# Nanobody against a SnoaL-like domain from Frankiaceae

Target, a SnoaL-like domain-containing protein: MDLADRLALGELPARYGDLIDDRNWRDLDQIFLADATFEIPGQVLDGLAEIRAFMVQARHPRTHIMTNIYVDETPDGVILRFRLVGMRPDGRISSGRYRDVVVRRPDGWRVARRVFTATPYEESA

Starting nanobody: QVQLQESGGGLVQAGGSLRLSCAASGNISSLKRMGWYRQAPGKEREFVAAIYSSGSTLYADSVKGRFTISRDNAKNTVYLQMNSLKPEDTAVYYCASGLRKYWGQGTQVTVSS

The predicted pose of the binder on its target:
Amino acid sequence: MDLADRLALGELPARYGDLIDDRNWRDLDQIFLADATFEIPGQVLDGLAEIRAFMVQARHPRTHIMTNIYVDETPDGVILRFRLVGMRPDGRISSGRYRDVVVRRPDGWRVARRVFTATPYEESA
Amino acid sequence: QVQLQESGGGLVQAGGSLRLSCAASGNISSLKRMGWYRQAPGKEREFVAAIYSSGSTLYADSVKGRFTISRDNAKNTVYLQMNSLKPEDTAVYYCASGLRKYWGQGTQVTVSS
């Protein structure tokens, strides 16, 4: 893949974080394919409609900081890996990892499959 | 293979209630997600509600507060309690699992005014 693609993929986690922080559920189609899957602990969200419903219903960190971003080219596709540092309203930190299978579309890159693995808090409330 | 069978559809007057059932059978080792979808004539199939192995639930905005999804884990059966039904709820209702890989045949719900 070329340098422009690597830059665009590096921005994708940041754009996702901003969309969530701004409660911009409408524009999540700029991140996810319509048939994307998003696995989180205890739930596997199937399709953009479920992903949107989850985002509306969920408690979110106030701020999502997405970092430690890697773009891996593999024989089976392009993988995007990154970490969440979430700033919660109570001052505590949410932490976890994303692993995304991403695909090129005519209008940009999209997430086809996402897995989020949370780092448990000992005293999370 | 997963087999899904819906039941409980029918004709009901506006403001009425129906309860749909979705029995899952076959070689399911675990049900991670069960969902309800619906398709009205001339429209695309749309998400209605989902329940997850964690017990969490999600609803489309159009049904939130009127519909309740629930699960009987011992029977591998998912229910959709539909209250305060409107003519706009008229559709074929489908049960789905396995990230929409397994679908039932559908049950017709018709809400008369």

Every structure on this page is modelled and every change in binding is a prediction; nothing here has been measured. Each step makes one or two swaps in the running best, the strongest design so far by prediction. Nanobody residues are counted straight along the chain, not by an antibody numbering scheme.

## The site

The modelled site on the target joins a strand (Q43, V44, L45, D46), the neighbouring loop residues G42 and G47, and a helix carrying A49, E50, A53, F54 and Q57. It offers two acids, D46 and E50, beside a greasy patch around A53 and F54.

In the starting nanobody, R33 in CDR1 packs against D46 and forms a salt bridge with E50. From CDR2, Y52 packs on Q43 and L45 and hydrogen-bonds to E50, S54 bonds to the backbone of G42, S56 rests on Q43, and L58 covers A53, F54 and Q57. The backbone of T57 also bonds to Q57. In CDR3, L99 packs on V44 and D46, while R100 forms a salt bridge with D46. The framework residue F47 packs on E50.

## Step 1: Y59W

This swap at the end of CDR2 brings a predicted gain, and W59 is carried forward. Y59 only grazes the target's A53 and Q57. W59 packs firmly on Q57, and its backbone hydrogen-bonds to the same residue, a bond that T57's backbone gives up. Tryptophan's larger aromatic surface probably helps it cover Q57.

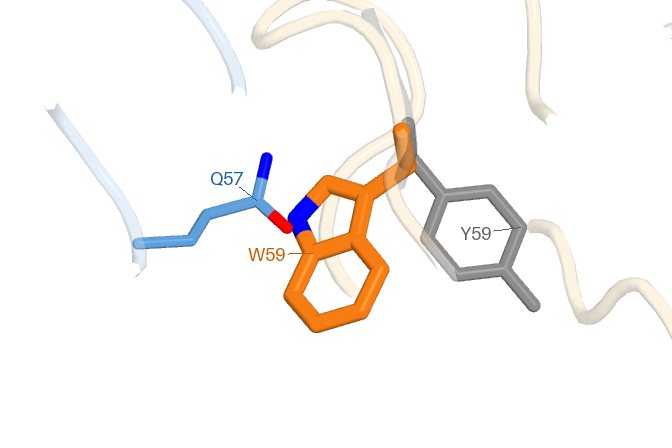
Y59W beside the target's Q57, with the old side chain in gray, the new one in orange and the target in blue. Dashes in these pictures mark polar contacts in a single prediction; only those that persist from model to model count as bonds in the text.

## Step 2: S54N

In CDR2, asparagine replaces serine opposite the target's G42, with no real change in predicted binding. The running best keeps S54. Both side chains bond to the backbone of G42 and pack there, though a backbone-to-backbone bond with G42 drops out in the variant. Nearby, S56 trades its packing on Q43 for a hydrogen bond. Both residues are small and polar, which may be why the swap is neutral.

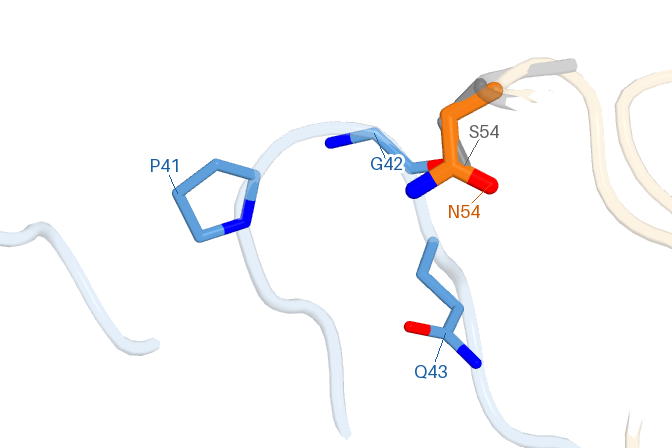
S54N near target residues P41, G42 and Q43.

## Step 3: L58T

Threonine replaces leucine in the middle of the CDR2 contact, and predicted binding is far weaker. L58 stays. In the running best it packs on the target's A53, F54 and Q57; with T58 the model finds no placement it can trust. Threonine is smaller and more polar, so it likely suits the greasy surface of A53 and F54 less well.

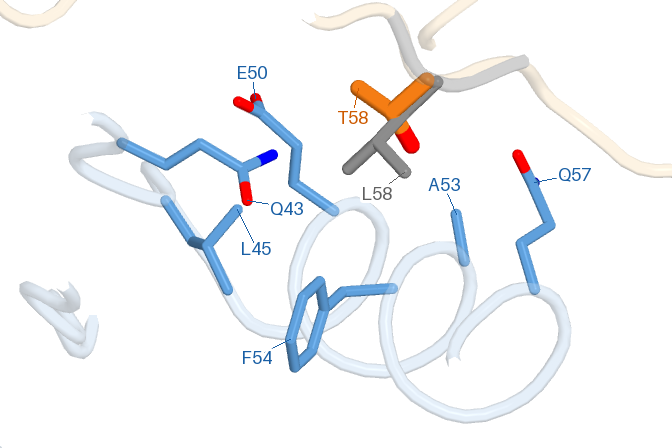
L58T, laid onto the earlier design's pose, with target residues Q43, L45, E50, A53, F54 and Q57.

## Step 4: S54A/T57K

Two CDR2 swaps, one removing a hydroxyl and one adding a positive charge, underperform badly in silico. Neither is kept. S54 bonds to the target's G42, while T57 makes only light contact with Q57. The modelled complex is no longer reliable once both change. Alanine's side chain cannot hydrogen-bond, which may matter at G42, but the pair leaves the share of T57K unknown.

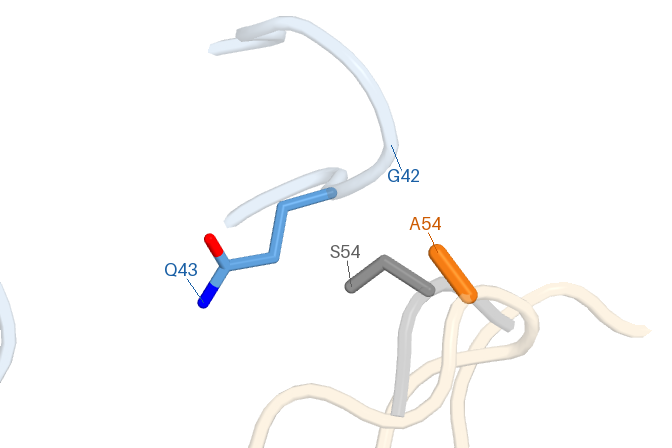
S54A near target residues G42 and Q43.

## Step 5: R33W

Trading the CDR1 arginine for tryptophan gives a large predicted loss, so R33 remains. The arginine packs on the target's D46 and holds a salt bridge with E50. For W33, the model offers no dependable pose. Tryptophan is large but uncharged, so it cannot replace that salt bridge, a likely reason for the drop.

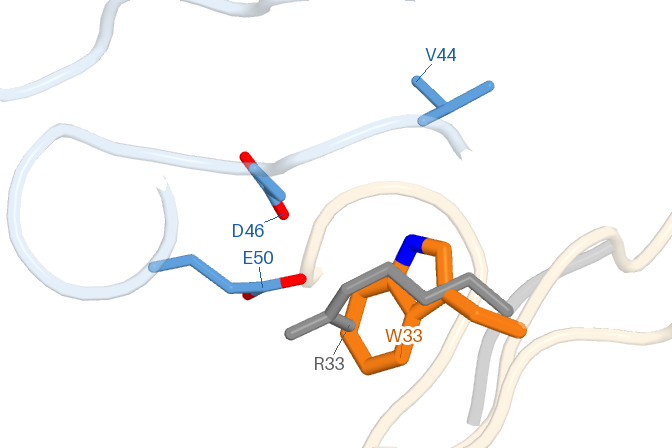
R33W, laid onto the earlier design's pose, with target residues V44, D46 and E50.

## Step 6: R33Y/S53L

Tyrosine in CDR1 together with leucine in CDR2 is far inferior by the score, and the running best is unchanged. R33 again starts with its contacts to the target's D46 and E50, and S53 just brushes G42. The variant's binding mode is left unresolved. Tyrosine, like tryptophan, lacks the positive charge that pairs with E50, though S53L may contribute to the loss.

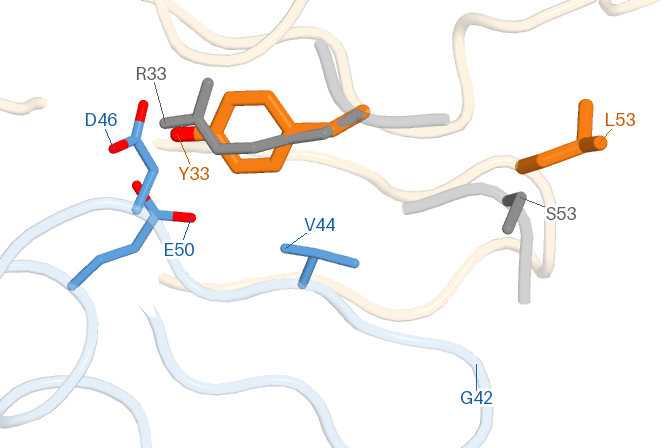
R33Y and S53L, laid onto the earlier design's pose, with target residues G42, V44, D46 and E50.

## Step 7: S56A/G98P

Alanine in CDR2 and proline in CDR3 make predicted binding much weaker. Both swaps are dropped. S56 packs on the target's Q43, whereas A56 hardly meets it; residue 98 has only slight contact with D46 either way. Elsewhere, S54 loses its bond and packing at G42, and Y52 loses L45, while L58 gains E50 and L99's backbone gains a bond to D46. Proline's rigidity could disturb the CDR3 loop, but the two effects cannot be separated.

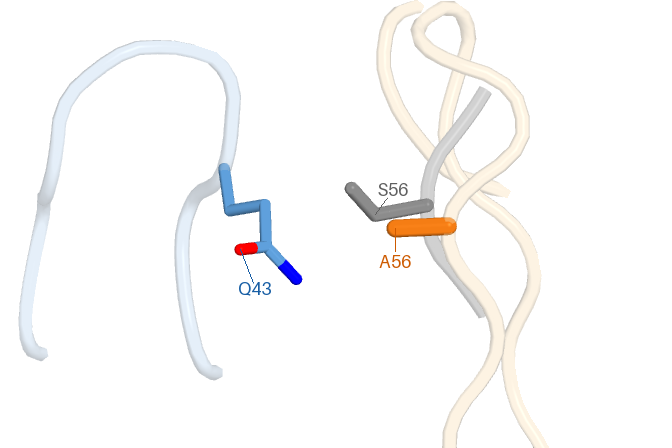
S56A beside the target's Q43.

## Step 8: Y52A/L58M

With alanine for tyrosine and methionine for leucine, both in CDR2, the design falls far behind the running best in silico, which keeps Y52 and L58. Y52 packs on the target's Q43 and L45 and hydrogen-bonds to E50; L58 covers A53, F54 and Q57. Neither set of contacts can be confirmed in the variant. Alanine has neither the ring nor the hydroxyl of tyrosine, a plausible cost, while methionine is still greasy and its effect stays open.

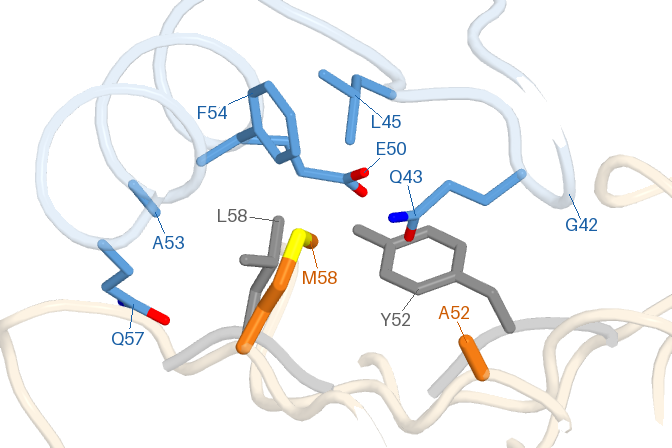
Y52A and L58M with target residues G42, Q43, L45, E50, A53, F54 and Q57.

## Step 9: W59Y/G98R

Here tyrosine returns at position 59 while arginine enters CDR3 at position 98. The result is a large predicted loss, and neither swap goes forward. W59 packs on the target's Q57 and bonds to it through its backbone; G98 lies lightly against D46. No trustworthy arrangement emerges for the pair. Giving up tryptophan's larger surface fits the decline, but Y59 was tolerated in the starting design, so it is unlikely to be the whole story.

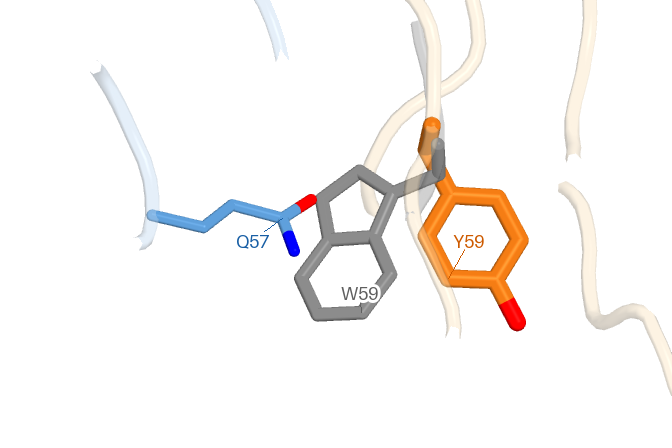
W59Y beside the target's Q57.

## Step 10: Y52L/R100Y

Leucine in CDR2 and tyrosine in CDR3 are, as a pair, far inferior by the score. Y52 and R100 are retained. Y52 supplies a hydrogen bond to the target's E50, and R100 a salt bridge to D46. The model does not settle on a clear pose for the variant. Leucine cannot make the first interaction and uncharged tyrosine cannot make the second, so either loss may be to blame.

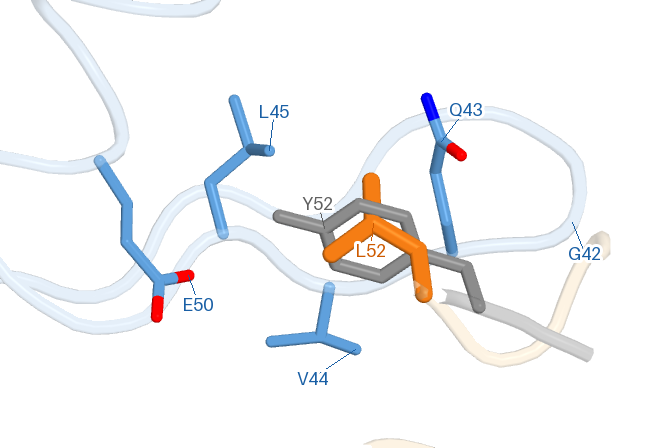
Y52L with target residues G42, Q43, V44, L45 and E50.

## Step 11: R100K

A lysine takes the place of the CDR3 arginine, and predicted binding is weaker, though it does not collapse. R100 stays in place. Both residues pack on the target's D46 and bond to it through their own backbone. K100 adds a side-chain bond to the backbone of D46 but loses the salt bridge to its acid. Positive charge alone is apparently not enough here; the missing salt bridge is the likeliest cost.

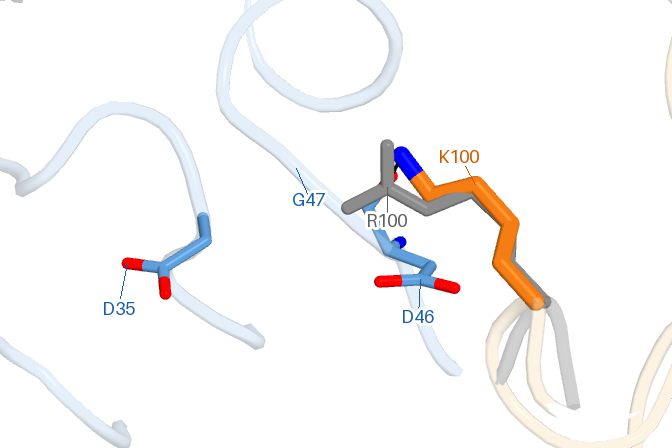
R100K with target residues D35, D46 and G47.

## Step 12: A50Y

Placing a tyrosine at A50 in CDR2 brings a predicted loss, and the alanine is kept. Y50 packs on the target's E50, which A50 scarcely reaches. Around it, R33 and Y52 gain bonds to the backbone of V44 and L58 gains packing on E50. In exchange, R33 stops packing on D46, and Y52 loses both L45 and its bond to E50. With contacts both won and lost, the tally does not explain the result.

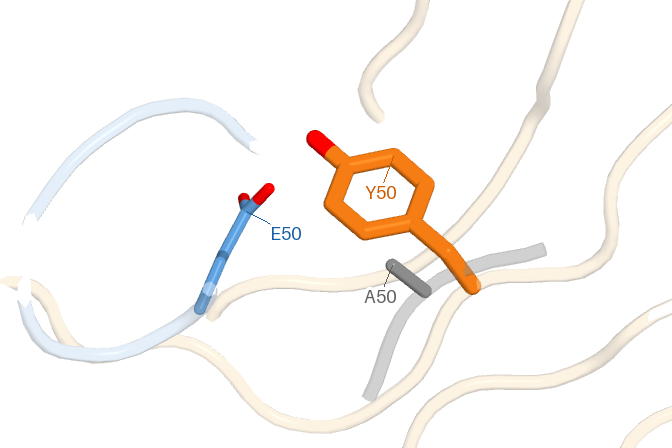
A50Y beside the target's E50.

## Step 13: W59Y/G98A

Tyrosine again replaces W59, this time with alanine at G98, and the pair underperforms by a wide margin in silico. The running best holds. W59's packing and backbone bond at the target's Q57 are at stake, as is G98's faint touch on D46. The prediction gives no firm pose. Alanine is a small change in size, but glycine is unusually flexible, so a cost in CDR3 is possible and unproven.

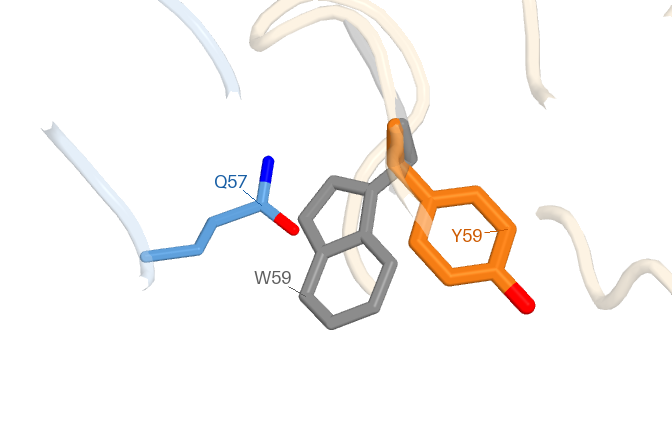
W59Y, laid onto the earlier design's pose, beside the target's Q57.

## Step 14: S56T/R100Y

Threonine in CDR2 joins tyrosine in CDR3, and predicted binding is again much weaker. S56 and R100 are kept. S56 packs on the target's Q43; R100 packs on D46 and forms a salt bridge with it. How the variant would sit is uncertain. Y100 cannot supply the positive charge facing D46, a probable factor, although S56T has not been tested apart from it.

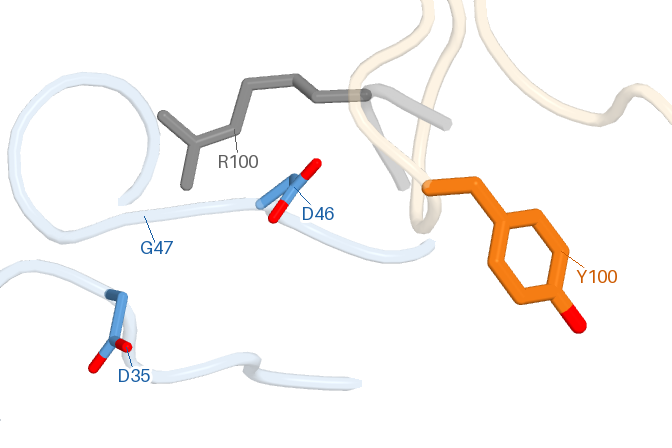
R100Y with target residues D35, D46 and G47.

## Step 15: S56H/W59Y

Histidine at position 56 and tyrosine at position 59, both in CDR2, produce a plain predicted loss. Neither is adopted. H56 packs on the target's Q43 just as S56 does. Y59, however, only skims A53 and Q57, without the packing and backbone bond that W59 makes at Q57. The smaller aromatic surface of tyrosine is a reasonable explanation, with some doubt left by the paired histidine.

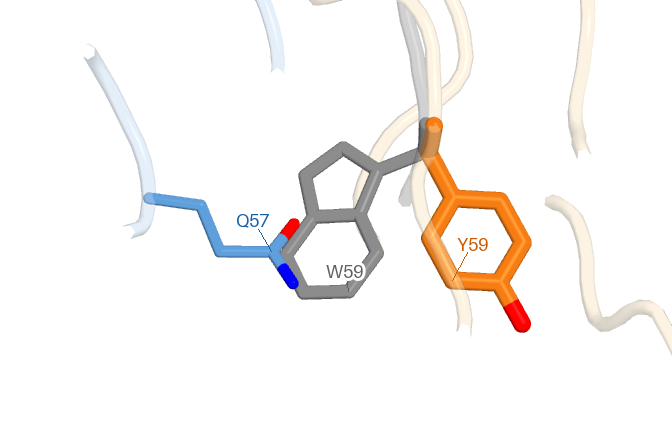
W59Y beside the target's Q57.

## Step 16: R33K/S56N

Lysine in CDR1 and asparagine in CDR2 together outperform the running best in silico, and both are carried forward. K33 keeps the salt bridge with the target's E50 and adds a bond to the backbone of V44, though it no longer packs on D46. N56 packs on Q43, as S56 did. Y52 swaps its L45 packing and E50 bond for one to the backbone of V44, while L58 gains E50 and loses Q57. Keeping a positive charge at position 33 probably matters, but the gain belongs to the pair.

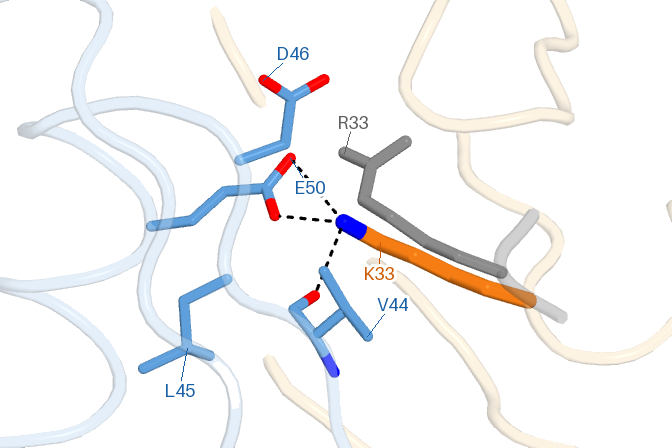
R33K with target residues V44, L45, D46 and E50.

## Step 17: K32E/L99R

An acid in CDR1 and an arginine in CDR3 give a further predicted gain, so E32 and R99 join the running best. K32 has no steady contact with the target, and E32 just meets G42. L99 packs on V44; R99 does too, and adds packing and a salt bridge at D46. K33 also pairs with D46, and T57's backbone bond to Q57 returns. In exchange, R100 loses its salt bridge, S54 its bond to G42 and N56 its packing on Q43. The new positive charge beside D46 is a likely help, though K32E is not tested separately.

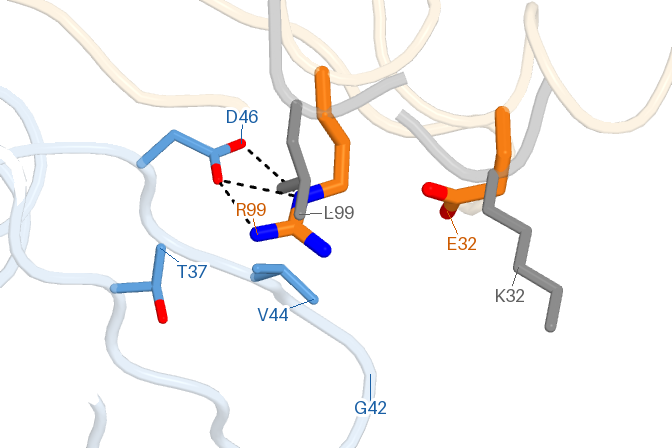
K32E and L99R with target residues T37, G42, V44 and D46.

## Step 18: K33N/R100T

Asparagine in CDR1 and threonine in CDR3 lead to a large predicted loss. K33 and R100 stay. K33 forms salt bridges with the target's D46 and E50 and bonds to the backbone of V44, while R100 packs on D46. The variant yields no convincing pose. Both swaps remove positive charge from an acidic area, which plausibly hurts, but their shares cannot be divided.

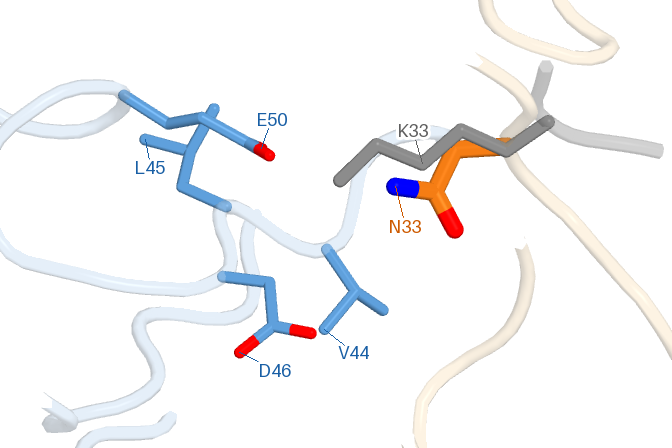
K33N with target residues V44, L45, D46 and E50.

## Step 19: K33A/W59N

Alanine at position 33 and asparagine at position 59 leave the design far inferior by the score, and neither is kept. The first replaces the lysine that pairs with the target's D46 and E50; the second replaces the tryptophan that packs on Q57. Again, the modelled interface cannot be relied on. Loss of charge and loss of aromatic surface are both credible causes.

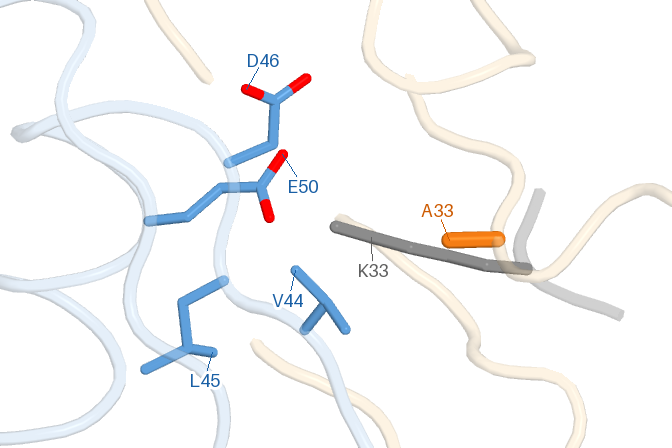
K33A with target residues V44, L45, D46 and E50.

## The final design

The overall best is the design from step 17. It carries K32E, R33K, S56N, Y59W and L99R, and its predicted binding is far stronger than that of the start.

Final nanobody: QVQLQESGGGLVQAGGSLRLSCAASGNISSLEKMGWYRQAPGKEREFVAAIYSSGNTLWADSVKGRFTISRDNAKNTVYLQMNSLKPEDTAVYYCASGRRKYWGQGTQVTVSS

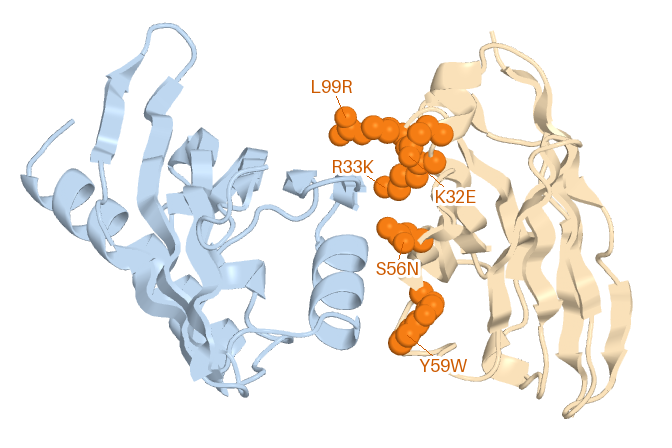
The whole final complex, with the target in pale blue, the binder in pale orange and the side chains that differ from the start as orange spheres.

## What this target wants from a binder

The predictions favor positive charge facing the target's D46 and E50. At position 33, arginine and lysine both serve, while tryptophan alone fails badly and tyrosine, asparagine and alanine fail in pairs. Arginine is favored at position 100, where lysine alone is weaker. R99 adds a salt bridge to D46, but its benefit is known only together with K32E.

The helix face wants greasy and aromatic cover. L58 suits A53 and F54, and threonine there is costly; methionine remains unresolved. Tryptophan at 59 beats tyrosine over Q57 in the one clean comparison, and the paired swaps agree. Y52 is best left alone, since alanine and leucine both appear in much weaker pairs.

Near G42 and Q43, small polar side chains fit. Serine and asparagine are equivalent at 54, and asparagine is accepted at 56 as part of a winning pair. A tyrosine at position 50 is best avoided. Swaps at G98 are a risk rather than a proven fault, because proline, arginine and alanine were each tried only alongside another change.